# Minibinder designs against a HEPN domain-containing protein from Acidianus

Target sequence: MNTSSLASEFILRSLRNLKEAREAYDDGDKYYTLIRLNECLSNISNAILALYGVYLIEGDPISSLGYLIETRDLDEKSKSLILEIQELERNINVINYFDESSLKSPSVLARDKDLGSFLEKVTKIFEIVQNIFDEFHP

Starting binder: DDEEEFEEEIVREIIEAVNEKYKEAGRNVSDREERAEDLTELVQELFEDFVDEDDDAKFEVNVTLWNDGDNPNIFLEFVEIDDDDDDDQ

Structure prediction before any mutation:
Amino acid sequence: MNTSSLASEFILRSLRNLKEAREAYDDGDKYYTLIRLNECLSNISNAILALYGVYLIEGDPISSLGYLIETRDLDEKSKSLILEIQELERNINVINYFDESSLKSPSVLARDKDLGSFLEKVTKIFEIVQNIFDEFHP
Amino acid sequence: DDEEEFEEEIVREIIEAVNEKYKEAGRNVSDREERAEDLTELVQELFEDFVDEDDDAKFEVNVTLWNDGDNPNIFLEFVEIDDDDDDDQ
């Protein structure tokens, strides 16, 4: 089954998201940084799903990675990667929280130190996924 | 090479058709099990149209409903067919 072209498309989108996040971070745009990092993780997750022949129609691609843990015999490298993606999304979402009662935005809650750490972690995740894609020859 | 490009073309045509039909059906308030059943019928119909009788199917496509706690997910799963001989041997 050849879904590698789909995975490649998602990888290219995630690379664009990462570059945009890095530019936003350098410009001090905290909200845009968080949005692009979250999009990057979603596209990375869709790339992983595509490597295993899965295409999401409705739902959340990061949540859907759990399906691979349940149904595939993943090596420890792949399983650890999925768990790291899911943990990182949870950490980003805590910062992205919009408190309706106080009308605070993610840009008020985000700190430069946290954003730099997220950017570094997402970059590492992207590199790992690129290597896994190279191992999944078409 | 031509077989690999043919498989990619079929996968893309199925995905495009599903996305188009899903958008046409709209986002009506319906049970997600009902949506998954409707998508299953659509996918089966499309797959039969794309892989007709003169072609040996190398894969199958399924619609999967999977919940992560409160988070419903519906996806296509493309599964290769040629693994069943090992179970007979």

All structures and outcomes here come from computational predictions assessed at the binding interface, not from measurements.

## Strand 2 and helix 1

The first design combined V11I and L76A, and its predicted affinity was about the same as that of the parent, the starting binder. In helix 1, I11 settled against target M1, which valine had only grazed. In strand 2, alanine lost leucine's packing on target Y55 and I57 but kept the backbone hydrogen bond to Y55, which needs no side chain. The gain may have offset the loss. Neither mutation was kept.

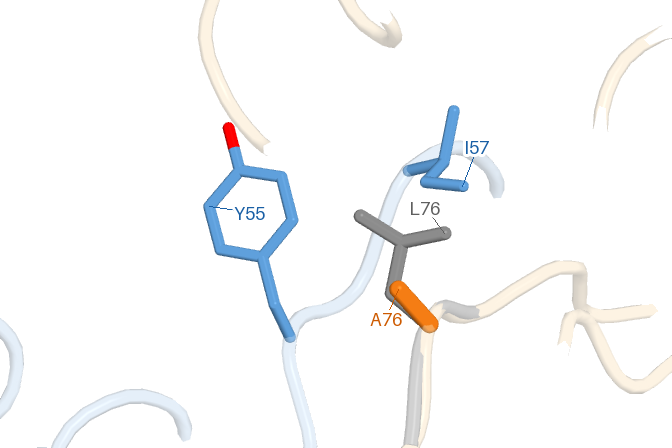
L76A beside target Y55 and I57, with the old side chain gray, the new one orange and target residues blue. Only one of the repeated predictions is pictured each time, with dashes for its possible hydrogen bonds; the text follows the consensus of the predictions, so the two can differ.

N73Y with L76R gave a far lower predicted affinity and was discarded. No reliable bound pose emerged. In the parent, strand 2 residue N73 hydrogen-bonded to target S64 and the D60 backbone, while L76 lay on Y55 and I57. A charged arginine would plausibly suit that hydrophobic surface poorly, though the tyrosine may have contributed.

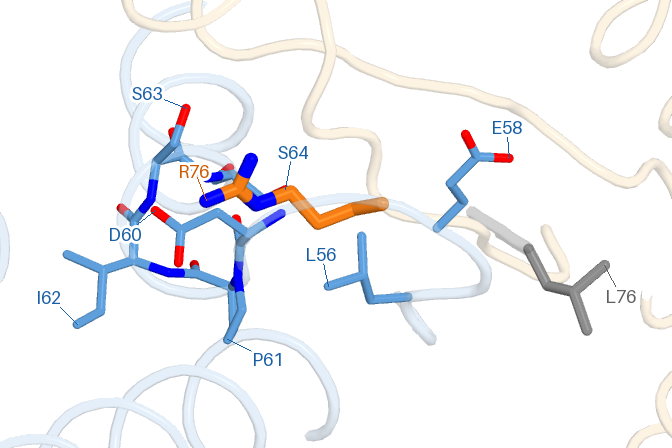
L76R laid onto the earlier design's pose, with target L56, E58 and D60 through S64.

E8S and E77Q left predicted affinity essentially unchanged, and the parent stayed. Binder position 8, in helix 1, traded packing on target N2 for a hydrogen bond to S5. In strand 2, Q77 kept glutamate's packing and hydrogen bond with target Y67 and replaced the salt bridge to R72 with a hydrogen bond. A neutral polar group seemed able to stand in for the charge.

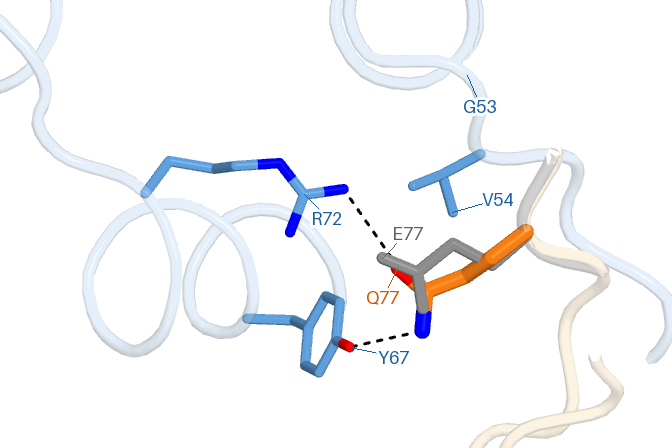
E77Q with target G53, V54, Y67 and R72.

## The target's N-terminus and the binder's sheet

Predicted affinity held level with E4M, F59Y and P72S, which were not retained. M4 in helix 1 still lay against target N2 but could not make glutamate's hydrogen bond. Y59 in strand 1 rested on target M1 as phenylalanine had, and S72 in strand 2, like proline, only brushed E58 and G59. Most contacts thus survived the exchanges.

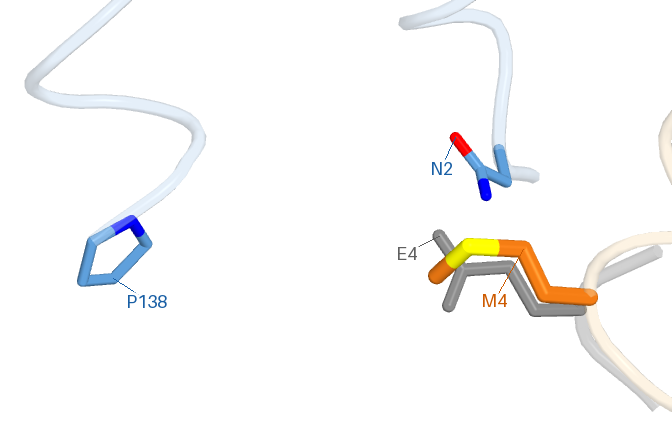
E4M with target N2 and P138.

The next design carried I74V and E80S, both in strand 2, and matched the parent in predicted affinity. V74 kept the backbone hydrogen bonds to target I57 and E58 and the packing on I57, losing only its packing on E58. S80 still hydrogen-bonded to the target M1 backbone but no longer packed on that residue. With the hydrogen bonds intact, shorter side chains appeared tolerable. Neither was adopted.

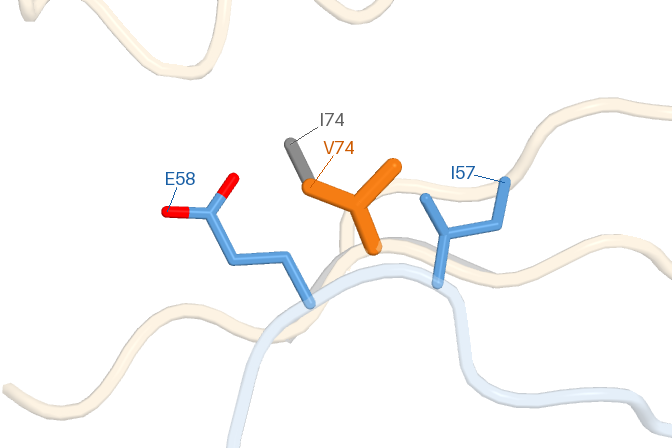
I74V with target I57 and E58.

W66E together with F75A made no appreciable difference to predicted affinity. In strand 1, W66 had covered target S64, G66, Y67 and E70 and hydrogen-bonded to E70; glutamate packed only on Y67 and bonded to S64. F75 in strand 2 had touched target V54, L56 and Y67, whereas alanine reached only L56. New contacts from binder N73 to target L56, G59 and S63 may have compensated, but the contacts do not fully explain why losing both rings cost so little. The parent was unchanged.

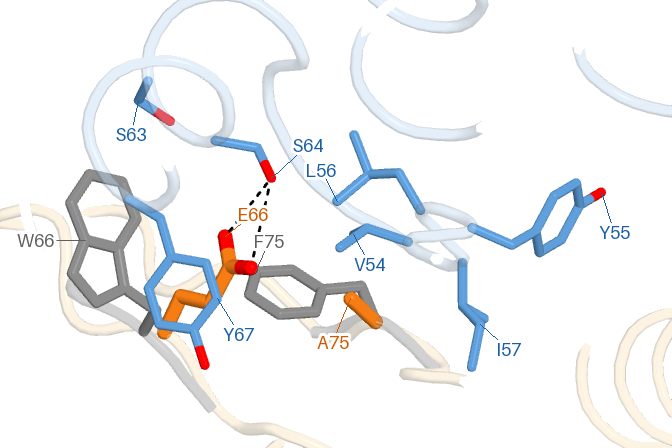
W66E and F75A with target V54 through I57, S63, S64 and Y67.

With N19Q, D68P and E80D, predicted affinity again stayed where it was, and the mutations were set aside. Q19 in helix 1 preserved the hydrogen bond to target Y55, and D80 preserved glutamate's contacts with M1. Proline in the binder's loop gave up the hydrogen bond from D68 to target S63, but binder N73 picked one up, possibly making good the loss.

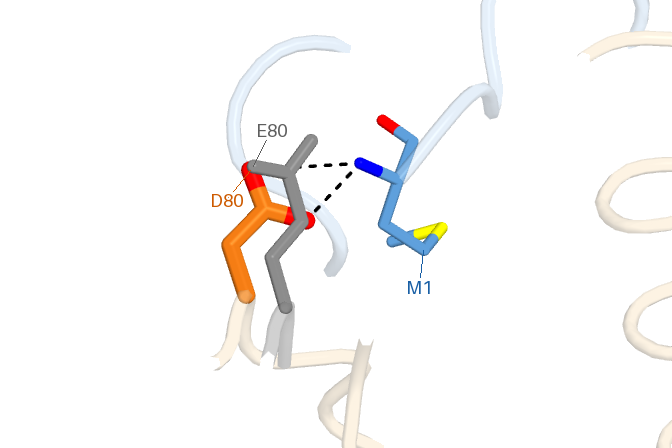
E80D with target M1.

## The patch from target G59 to S64

N71Y and N73F raised predicted affinity, and this design became the parent. F73 exchanged asparagine's hydrogen bonds for packing across target G59, D60, S63 and S64. Glycine and serine leave room for a flat ring to lie close to the backbone, which may explain the gain. Nearby, binder F75 added packing on target S64 and E77 on V54, although R12 lost its bonds to S5 and E9, and D68 its bond to S63. Y71, in the loop, made no lasting target contact, so F73 was the likelier contributor, but it was not tested alone.

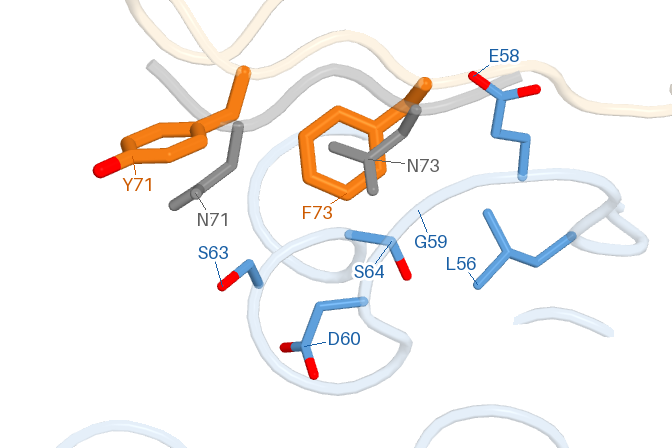
N73F and N71Y with target L56, E58, G59, D60, S63 and S64.

Predicted affinity fell with V11L, E77K and F78I, so the parent stood. Binder E77 had packed on target V54 and Y67, hydrogen-bonded to Y67 and formed a salt bridge with R72. Lysine made only glancing contact, perhaps repelled by the arginine. L11 gained packing on target M1 and L6, while I78 in strand 2 moved from T3 to M1 and G53 and kept its backbone bond to G53. The charge reversal was the most plausible cause.

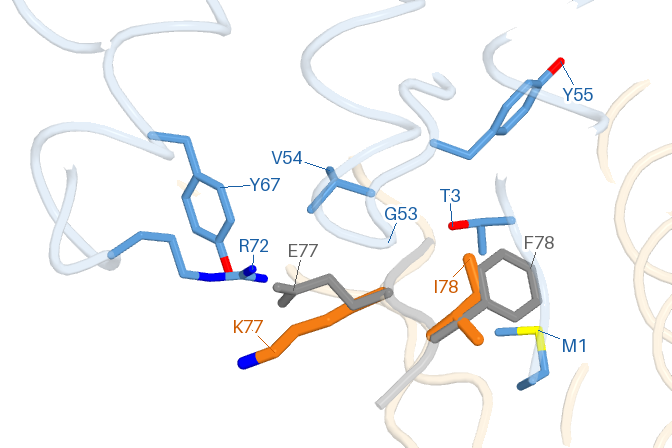
F78I and E77K with target M1, T3, G53, V54, Y55, Y67 and R72.

Y22F, F73E and L76F also lowered predicted affinity and were dropped. Without its hydroxyl, binder residue 22 in helix 1 lost the hydrogen bond to target E58, along with its packing on I57 and E58. E73 hydrogen-bonded to target S63 and the D60 backbone, but placed a negative charge near that aspartate. F76 retained leucine's contacts, yet binder I15 and N19 lost interactions with target Y55, suggesting that the larger ring may have crowded helix 1.

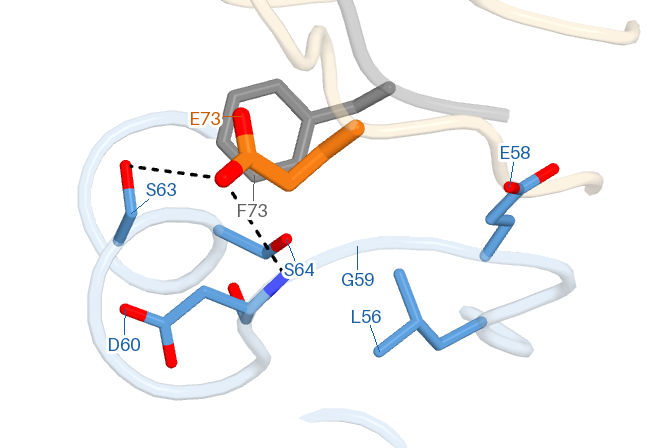
F73E with target L56, E58, G59, D60, S63 and S64.

## The strand pairing and its flanks

A design with E4K, L39E and E77F had a much lower predicted affinity and was not kept. It could not be placed on the target with confidence. In the parent, E4 had no stable target contact, but L39 in helix 2 lay on target I57. Glutamate would bring charge to that nonpolar contact, and F77 could not hydrogen-bond to target Y67 or pair with R72. Either change could have been costly.

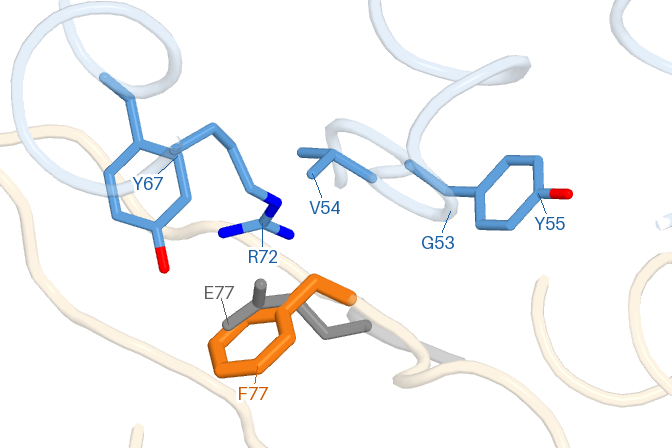
E77F with target G53, V54, Y55, Y67 and R72.

P72N, L76E and E77W reduced predicted affinity and were likewise discarded. The pose shifted, with strand 2 apparently slipping by one residue. Binder E76 took over the former contacts of E77 with target V54, Y67 and R72, while W77 paired with the G53 backbone and packed on G53, V54 and Y55. F73 now paired with target I57 and E58, and N72 bonded to D60 and S64. Binder I15 and L39 lost their packing on target L6 and I57, respectively. The slip suggested that the Y67 and R72 site favored glutamate more than the Y55 and I57 surface did.

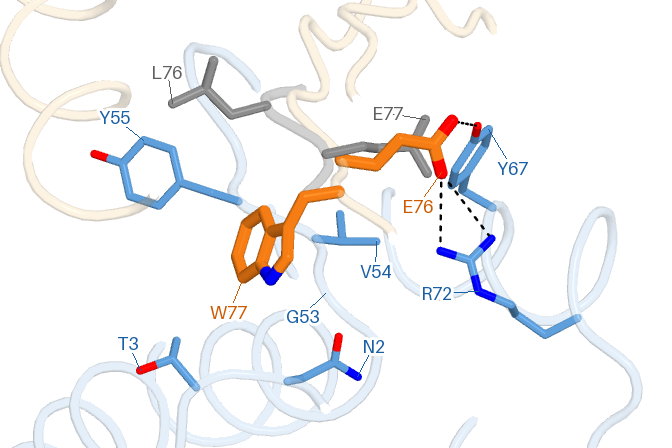
E77W and L76E with target N2, T3, G53, V54, Y55, Y67 and R72.

For N19F with W66Y, predicted affinity was lower than the parent's, and neither was carried forward. Binder N19 had packed on and hydrogen-bonded to target Y55; phenylalanine, unable to make that bond, lay on I57 instead. Y66 kept tryptophan's interactions with target Y67 and E70 but no longer covered S64 and G66. Since an earlier design had tolerated W66E, position 19 seemed the likelier source of the loss.

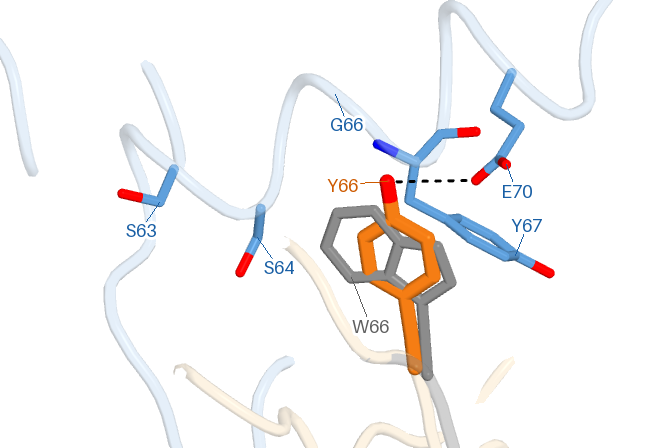
W66Y with target S63, S64, G66, Y67 and E70.

R35M, L39N and F73V brought a large drop in predicted affinity, leaving the parent in place. In helix 2, M35 lost the salt bridge to target E58, and N39 lost the packing on I57. V73 only skimmed the surface that phenylalanine had covered. The pose shifted, separating binder N19 from target Y55 and bringing binder E8 close to the like-charged target E9. With so much changed, no single mutation could be blamed.

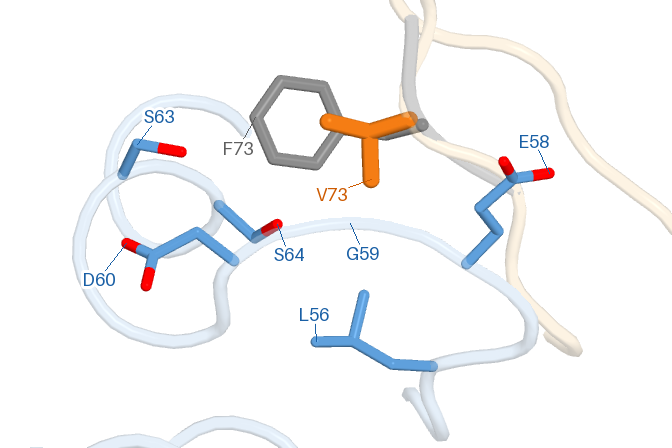
F73V with target L56, E58, G59, D60, S63 and S64.

Predicted affinity was also far lower with W66H, L76Y and F78N, which were not adopted. The prediction gave no dependable complex, so the new contacts were unknown. Histidine offered less surface than W66 had laid on the target helix, tyrosine added bulk where L76 met target Y55 and I57, and asparagine removed the ring that had rested on T3. Together they may have disrupted packing along the sheet.

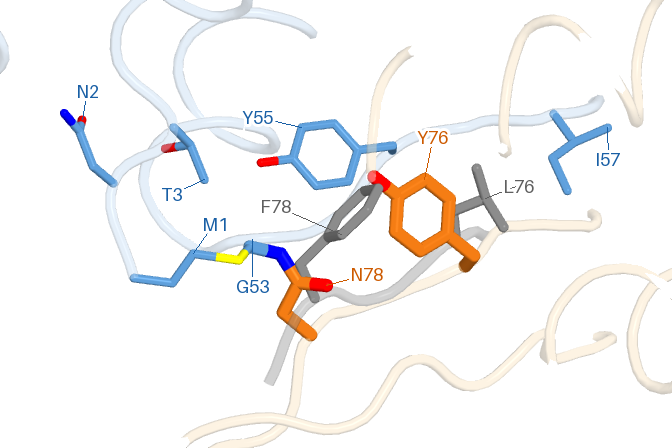
L76Y and F78N with target M1, N2, T3, G53, Y55 and I57.

## Around target L6, Y55 and L56

R12H, N19E and R32I gave a higher predicted affinity, and all were carried into the new parent. In helix 1, H12 packed on target L6, whereas arginine had made no persistent contact. E19 kept asparagine's packing and hydrogen bond with target Y55, and its carboxylate may have been a better acceptor. I32 in helix 2, like arginine, hardly reached target E58. Binder Y71 now bonded to E58 and packed on G59, while the R35 salt bridge and L39 packing disappeared. The gain could not be assigned to one mutation.

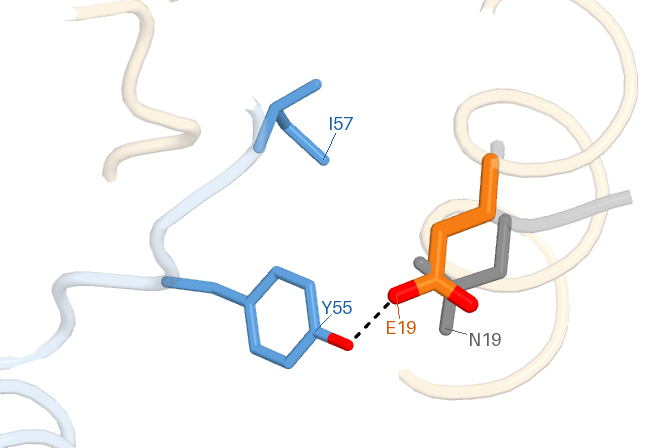
N19E with target Y55 and I57.

Combining F75A with D88A lowered predicted affinity, and the parent was retained. Binder loop position 88 stayed clear of the target with either residue, pointing to F75A. Alanine kept contact with target L56 but lost V54, S64 and Y67. Binder W66 and Y71 also lost their hydrogen bonds to target E70 and E58, respectively. F75A had been tolerated alongside W66E and N73, so the ring's value probably depended on its neighbors.

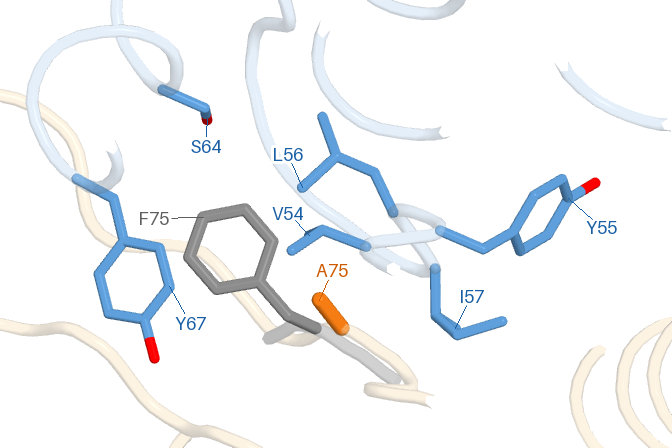
F75A with target V54 through I57, S64 and Y67.

## What the target wants from a binder

The best design carried R12H, N19E, R32I, N71Y and N73F. It had a confidently modelled interface and a far higher predicted affinity than the starting binder.

Final binder: DDEEEFEEEIVHEIIEAVEEKYKEAGRNVSDIEERAEDLTELVQELFEDFVDEDDDAKFEVNVTLWNDGDYPFIFLEFVEIDDDDDDDQ

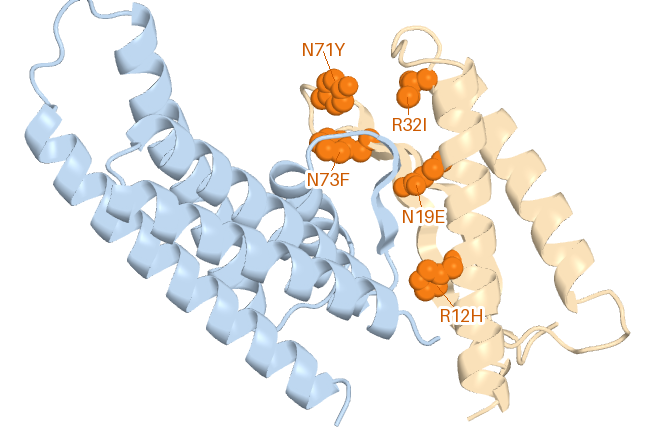
The final complex, with the target pale blue, the binder pale orange and side chains that differ from the start as orange spheres.

The predictions favored a binder strand paired through the backbones of positions 74, 76 and 78 with target G53, Y55, I57 and E58. Along it, they favored phenylalanine at 73 over target G59 to S64, phenylalanine at 75 against V54, L56 and Y67, a modest aliphatic residue at 76, and glutamate or glutamine at 77 for Y67 and R72. Binder W66 covered target Y67 and E70, though it was replaceable in one background.

In helix 1, the favored arrangement put H12 and I15 on target L6, V18 on I57, a hydrogen-bonding residue at 19 for Y55, and Y22 on I57 and E58. Binder Y71 and R27 also engaged E58. Side chains facing the target's N-terminus were more forgiving.

Designs had lower predicted affinity when they carried charged or aromatic residues at binder position 76, lysine or aromatics at 77, polar residues at 39, phenylalanine at 19 or 22, or glutamate or valine at 73. These are the changes to avoid first, bearing in mind that each was tested only alongside other mutations.